Target, an SLBB domain protein from Leptospira santarosai: MVRSIFEPEPISASIRGNIVSPGVYRLHRGDTLEDLVRMAGGFKKPSSKEQDLDREILDGQAIELKE

Starting binder, an antibody Fv: VH: EVQLQQSGAELVKPGASVKLSCTASGFTFPSSAAHWVKQRPEQGLEWIGRIRMRSGRTRYDPKFQGKATITADTSSNSAYLQVSSLTSEDTAVYYCARRKGGFQGMAYWGQGTSVTVSS VL: DIQMTQTTSSLSASLGDRVTISCRASQDVSERLNWYQQKPDGTVKLLIYYTDDLQSGVPSRFSGSGSGTDYSLTISNLEQEDVATYFCQQYNFKGITFGGGTKLEIK

Here is the predicted structure of the unmutated complex.
Amino acid sequence: MVRSIFEPEPISASIRGNIVSPGVYRLHRGDTLEDLVRMAGGFKKPSSKEQDLDREILDGQAIELKE
Amino acid sequence: EVQLQQSGAELVKPGASVKLSCTASGFTFPSSAAHWVKQRPEQGLEWIGRIRMRSGRTRYDPKFQGKATITADTSSNSAYLQVSSLTSEDTAVYYCARRKGGFQGMAYWGQGTSVTVSS
Amino acid sequence: DIQMTQTTSSLSASLGDRVTISCRASQDVSERLNWYQQKPDGTVKLLIYYTDDLQSGVPSRFSGSGSGTDYSLTISNLEQEDVATYFCQQYNFKGITFGGGTKLEIK
């Protein structure tokens, strides 16, 4: 169905550590770490340079941000 | 080597719309985002928004919400910017740009596309 | 919204000089701050990312520094090819904003 291409499948992921609001978030396939961090209120303190904000989030993924 | 090739200059009338293109070569990451940036004459750079090439999901600066529409065609590795209801304020050079990584700035830039809105 | 201010809009210097271009953010950007060079022909190039990391292929006479709200780009041993406009840019998870630019001229 053509319309389903523009409404990506829902996924969920969890995030904890150097994050303001740790928890489980609903995302869409193709969303990235940047999207998850934004939903979770941002980093608690300056993040390391190693975080690739363009990395896609996988369904069921558990993200742990180094403190 | 990554290269971003933009479409040619546009001369358009007020009230019309324009659609600009940006085609990438040399990328191996279809999930990378394409960004659009505006520069009016004698002024600085303004971020318009970006599209994630793989998912088609967009994000816009609030100033451009409803004014700009960003789309993508992954088969041609192209991103597009449509600017609607053109006025003299839309006369600018429009750049596409892509980040290498999340903490690495926009490492790849197109050559820019000049849009002139003549009244 | 984070505003980026480059209070010096233009700067004139001599070949061989050291120049410093300043950029101030309206709030702490946690060193997520890039610098770009725009040549007179309109070509835009990334110079520095994450405050002080030099982009590949950029001469080492370019350097960045800063923290919090205050950042700077330093060009040592100024060369003719450095004639350009320099933009700072913050990138946080909320959005992207550029400074107004500082035009560098030789003479």

The target site runs from H28 through the R29–T32 loop and a helix bearing E34, D35, V37 and R38, then along a loop from G42 to E56. It mixes acidic side chains with basic and hydrophobic ones. Numbering is sequential along each chain, not by an antibody scheme. All structures and binding outcomes here come from computation, not measurement.

## Mutant 1

The mutations are heavy-chain S55N+R57K, in CDR-H2. S55 touches target G30, while R57 lies against P8 and H28 and forms a salt bridge with D31. Predicted outcome: the pair stabilizes the complex, and becomes the baseline.

N55 keeps target G30, reaches P8, and hydrogen-bonds to D31 and the R29 backbone. K57 retains the salt bridge and hydrogen-bonds to H28. The added polar contacts probably help, though neither mutation is tested alone.

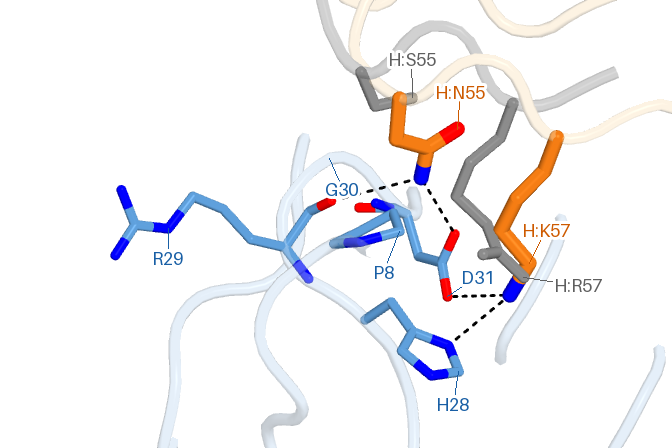
Heavy-chain S55N+R57K by target P8 and H28–D31, with old side chains gray, new ones orange and target residues blue. Dashes in these pictures mark polar contacts in a single prediction; only those that persist from model to model count as bonds in the text.

## Mutant 2

Heavy-chain S32Y+R54Y comes with light-chain Y50W. S32 grazes target D54, R54 touches G30 and pairs with E56, and Y50 rests on K49. With these engineered in, the target is expected to find the binder a far looser partner.

The model cannot place this mutant reliably. The bulky new rings may crowd the interface, but no contacts are available to show it. The baseline stands.

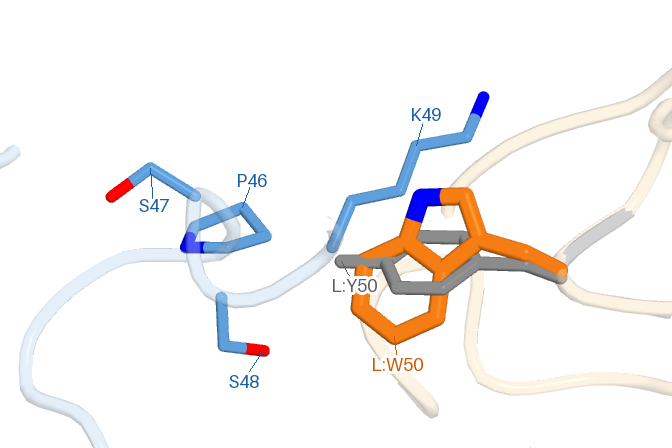
Light-chain Y50W, overlaid on the earlier pose, by target P46–K49.

## Mutant 3

Light-chain S30I replaces a CDR-L1 serine that only brushes target P46. Predicted verdict: improved binder, and the new baseline.

I30 settles against target F43, K45 and P46. Covering this largely nonpolar surface with a branched hydrocarbon seems to outweigh the polar contacts lost at heavy-chain R52 and G102.

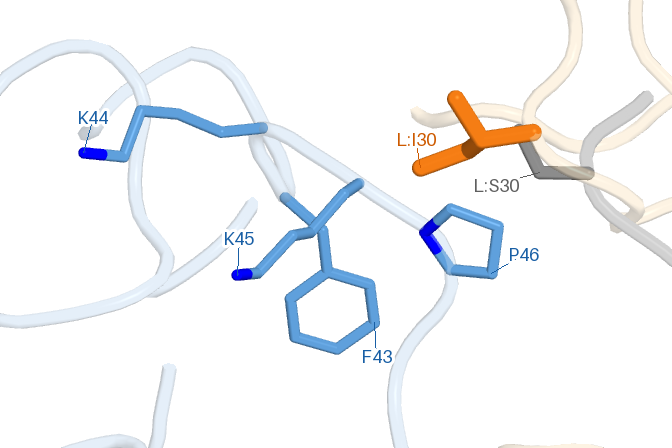
Light-chain S30I by target F43–P46.

## Mutant 4

Heavy-chain R99H replaces a CDR-H3 arginine that forms salt bridges with target E34 and D54. If the binder takes it on, predicted engagement is roughly preserved. The baseline keeps R99.

H99 hardly reaches target D54, and both bridges disappear. The contacts do not explain why this costs so little.

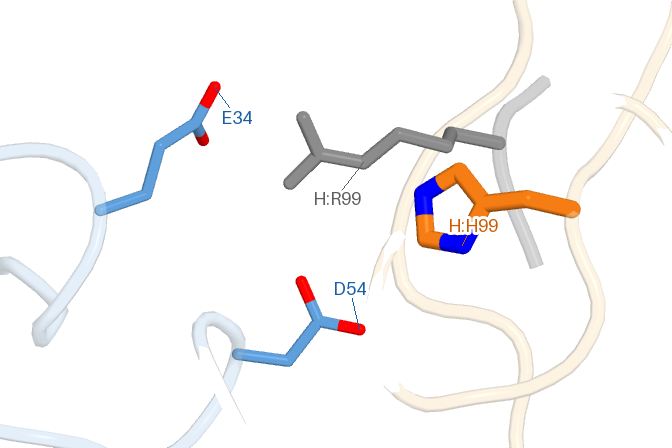
Heavy-chain R99H by target E34 and D54.

## Mutant 5

Heavy-chain A33S accompanies light-chain R32L. A33 has no lasting target contact, while R32 pairs with target E34. Computed outcome: a more stable complex, so both mutations carry forward.

Neither new residue holds a target contact, and heavy-chain R50 also loses its bridge to target D35. The contacts leave this gain unexplained.

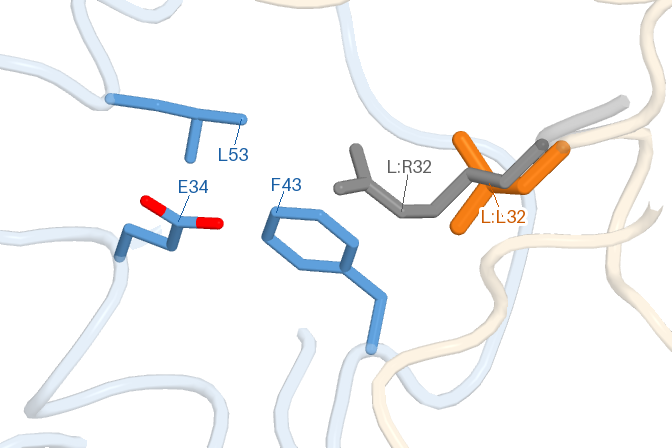
Light-chain R32L by target E34, F43 and L53.

## Mutant 6

Heavy-chain F103D comes with light-chain F93Y. F103, in CDR-H3, contacts target F43, S47, K49, Q51 and L53. F93, in CDR-L3, contacts target E34, V37, R38, G42, F43 and L53. The target is predicted to find this mutant a much looser partner, and the baseline holds.

D103 keeps only target L53, and Y93 shifts to R38, G41 and G42. Both a carboxylate and a hydroxyl may suit this hydrophobic patch poorly, though their effects cannot be separated.

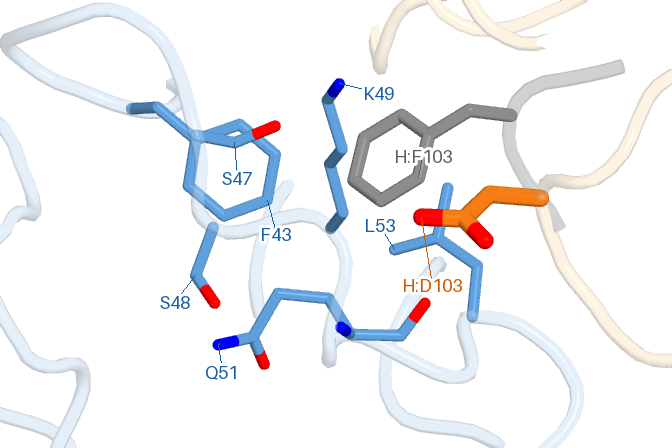
Heavy-chain F103D by target F43, S47–K49, Q51 and L53.

## Mutant 7

Heavy-chain G101K adds a side chain where CDR-H3 skims target D54. Modelled verdict: impaired binder, not retained.

K101 only grazes target D52 and D54, forming no salt bridge despite the opposite charges. The loop may depend on glycine's flexibility or small size.

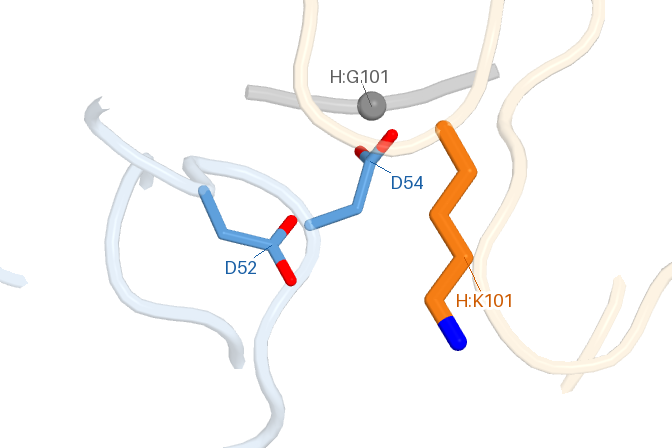
Heavy-chain G101K by target D52 and D54, with the old binder overlaid on the new pose.

## Mutant 8

The mutations are heavy-chain S31V+G102K. S31, in CDR-H1, touches target D54, and the G102 backbone hydrogen-bonds to that same residue. With both changes, engagement is predicted to be impaired, so the baseline stays.

V31 makes no consistent contact. K102 meets target Q51 and D52, and its backbone bond moves to D52. Disturbing the arrangement around D54 may cost more than these contacts return.

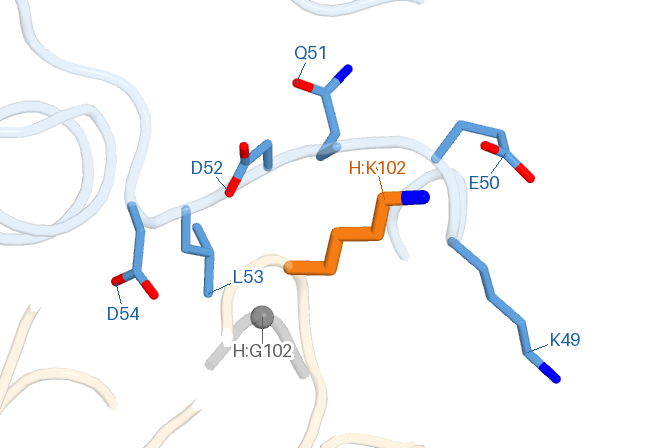
Heavy-chain G102K by target K49–D54.

## Mutant 9

Light-chain I30F+F93M alters two residues touching target F43. I30 also covers K45 and P46, while F93 spans the helix, G42 and L53. Predicted outcome: the pair strongly destabilizes the complex, and is dropped.

F30 keeps target K45 and P46, and M93 keeps V37, R38 and L53, but both lose F43. Since both remain hydrophobic, shape appears to matter too.

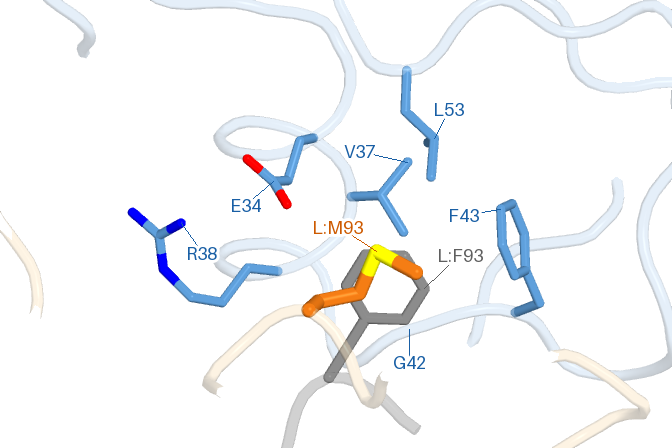
Light-chain F93M by target E34, V37, R38, G42, F43 and L53.

## Mutant 10

Heavy-chain R59W+F103N joins light-chain I30F. R59, in CDR-H2, lies against the similarly charged target R38. F103 spans target loop residues from F43 to L53, and I30 covers F43, K45 and P46. The target is expected to find this a far looser partner, leaving the baseline unchanged.

W59 touches target D35, but N103 and F30 make only glancing contacts. Lost hydrophobic packing probably overwhelms any relief of charge repulsion.

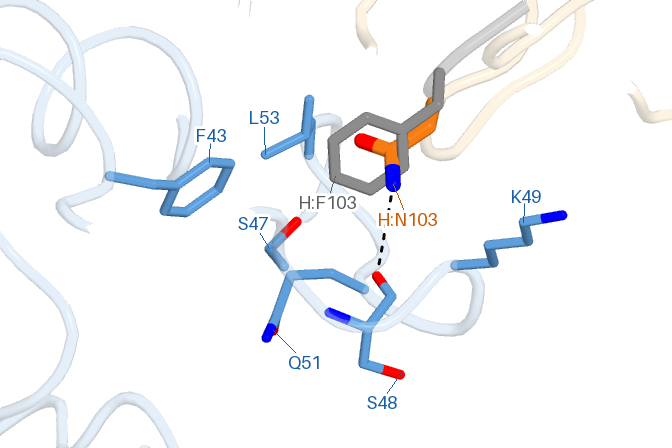
Heavy-chain F103N by target F43, S47–K49, Q51 and L53.

## Mutant 11

Heavy-chain K57Y is paired with light-chain E31Y. K57 currently bridges to target D31 and D35, close to R38, and light-chain E31 touches target P46. Predicted verdict: severely impaired binder, not carried forward.

No dependable bound structure emerges. Removing a positive charge beside the target's aspartates is a plausible cause, but the light-chain mutation could also contribute.

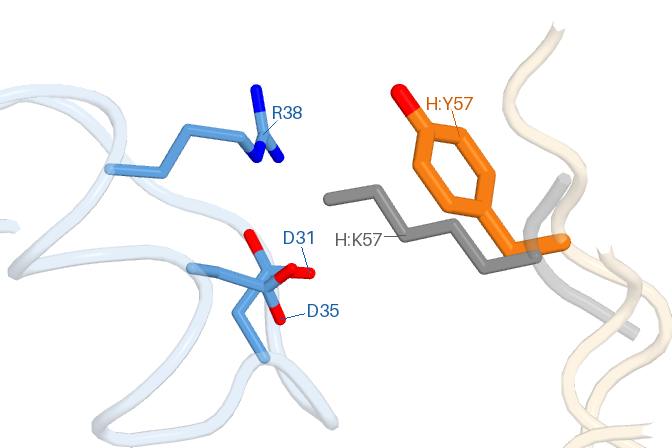
Heavy-chain K57Y, overlaid on the earlier pose, by target D31, D35 and R38.

## Mutant 12

The mutations are light-chain Y50T+F93Y. Y50, in CDR-L2, lies along target K49 and hydrogen-bonds to the S47 backbone. F93 sits between the helix and target F43 and L53. If the binder takes on both, modelled engagement is greatly impaired, and the baseline stands.

T50 merely brushes target S48. Y93 again loses F43 and L53 and picks up G41, suggesting that its hydroxyl displaces the ring. Either change could drive the drop.

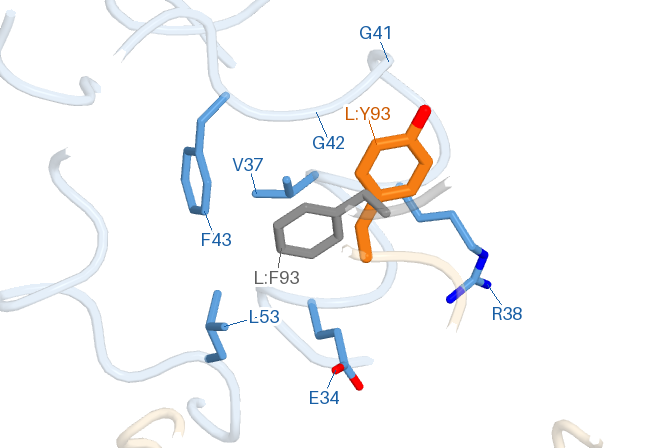
Light-chain F93Y by target E34, V37, R38, G41–F43 and L53.

## Mutant 13

Heavy-chain F29Y+R52N comes with light-chain L32M. R52, in CDR-H2, forms salt bridges with target E34 and D35, while F29 and L32 have no persistent target contact. Computed outcome: the set stabilizes the complex, and becomes the baseline.

N52 hydrogen-bonds to the target G30 backbone, M32 reaches target F43, and Y29 makes no regular contact. Heavy-chain S32 gains a hydrogen bond to target D54, and heavy-chain R50 regains its bridge to D35. Fuller coverage of F43 and a better polar fit may both contribute.

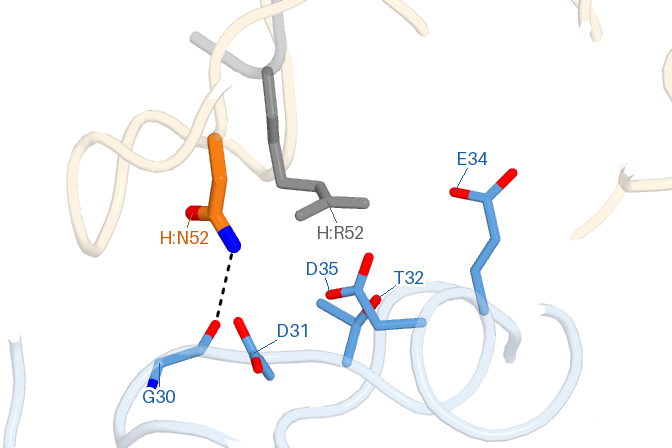
Heavy-chain R52N by target G30–T32, E34 and D35.

## Mutant 14

Heavy-chain R54E+K57T changes two basic residues in CDR-H2. R54 touches target G30 and hydrogen-bonds to the D54 backbone, while K57 bonds to H28 and pairs with D31. The target is predicted to find this a much looser partner, so neither mutation is kept.

The mutant's placement is too uncertain to give contacts. Reversing one positive charge and removing another probably suits this acidic surface poorly.

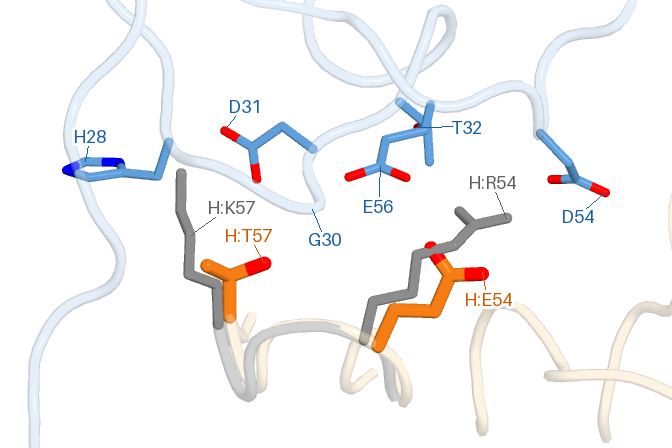
Heavy-chain R54E+K57T, overlaid on the earlier pose, by target H28, G30–T32, D54 and E56.

## Mutant 15

Heavy-chain S32D+R54L joins light-chain Y50L. S32 hydrogen-bonds to target D54, R54 to the D54 backbone, and Y50 to the S47 backbone. Modelled verdict: greatly impaired binder. The baseline holds.

L54 and L50 keep the earlier contacts with target G30 and K49, respectively, but leucine side chains cannot hydrogen-bond. Heavy-chain D32 puts a negative charge beside target D54. Repulsion and lost bonds may both play a part.

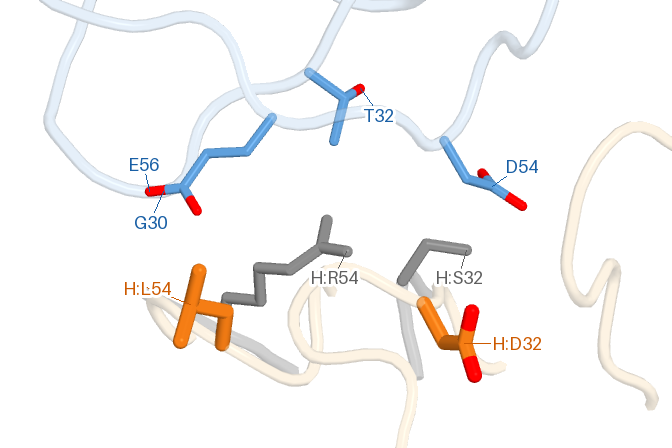
Heavy-chain S32D+R54L by target G30, T32, D54 and E56.

## Mutant 16

Heavy-chain S32N+F103E accompanies light-chain I30Y. S32 bonds to target D54, while F103 and I30 share F43 and cover neighbouring parts of its loop. Predicted outcome: a strongly destabilized complex, so the set is dropped.

No trustworthy binding geometry is found. Placing a carboxylate against target F43 and L53 is a likely liability, echoing mutant 6, but it is not isolated here.

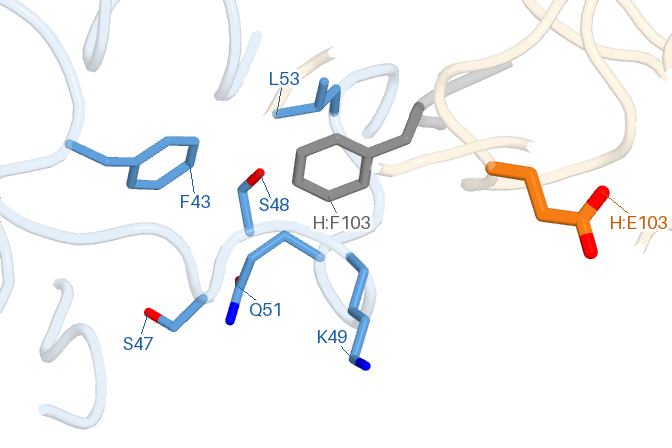
Heavy-chain F103E by target F43, S47–K49, Q51 and L53.

## Mutant 17

Light-chain I30V trims one carbon from the side chain covering target F43, K45 and P46. If the binder takes it on, engagement is expected to be impaired. The baseline keeps I30.

V30 still meets target K45 and P46 but loses F43, suggesting that isoleucine's value lies in reaching that ring.

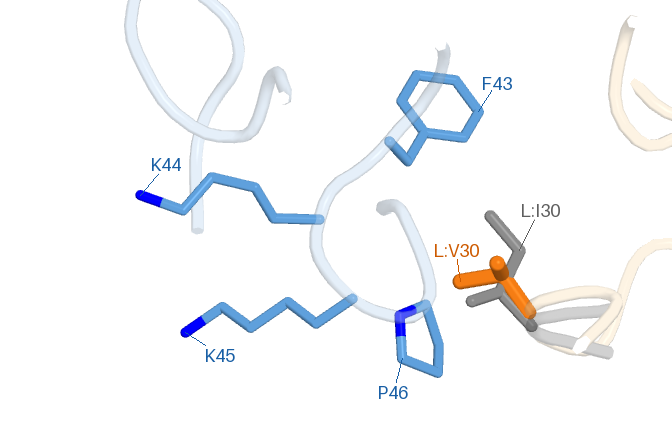
Light-chain I30V by target F43–P46.

## Final design

The best design is mutant 13: VH: EVQLQQSGAELVKPGASVKLSCTASGFTYPSSSAHWVKQRPEQGLEWIGRINMRNGKTRYDPKFQGKATITADTSSNSAYLQVSSLTSEDTAVYYCARRKGGFQGMAYWGQGTSVTVSS VL: DIQMTQTTSSLSASLGDRVTISCRASQDVIEMLNWYQQKPDGTVKLLIYYTDDLQSGVPSRFSGSGSGTDYSLTISNLEQEDVATYFCQQYNFKGITFGGGTKLEIK

It carries heavy-chain F29Y+A33S+R52N+S55N+R57K and light-chain S30I+R32M. Its interface is modelled with confidence, and it is predicted to bind far better than the starting Fv.

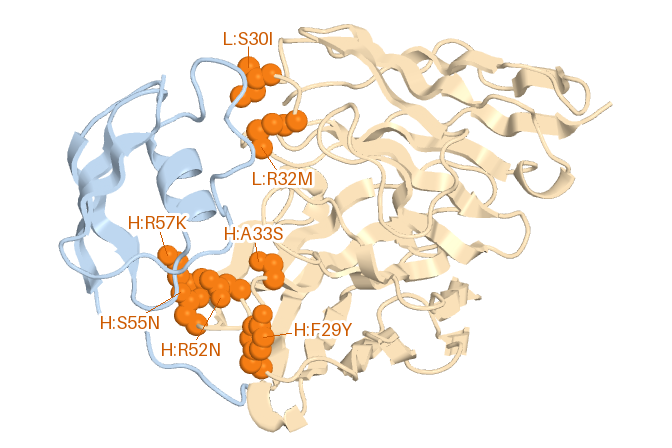
The final complex, with the target pale blue, the binder pale orange and side chains that differ from the start as orange spheres.

## What the target wants

The predictions favor closely fitted hydrophobic side chains around target F43 and L53. Light-chain I30 has the cleanest support, beating both serine and valine in single mutations. Heavy-chain F103 and light-chain F93 make broad contacts here, joined at F43 by light-chain M32. Every mutant replacing either phenylalanine fares far worse, though always with other mutations present.

Along target H28–D31, they favor hydrogen-bonding and basic side chains, as in heavy-chain N52, R54, N55 and K57. Near target D54, small residues appear to fit best: heavy-chain S31, S32, G101 and G102. Target K49 is met by light-chain Y50 and the acidic light-chain D52 and D53, the last two untested.

The predictions argue against acidic replacements facing the target's acids, polar groups in the hydrophobic patch, lysines in place of the CDR-H3 glycines, and hydrophobic swaps that lose target F43. Not every salt bridge needs protecting: those to target E34 are given up in mutants predicted to bind as well or better.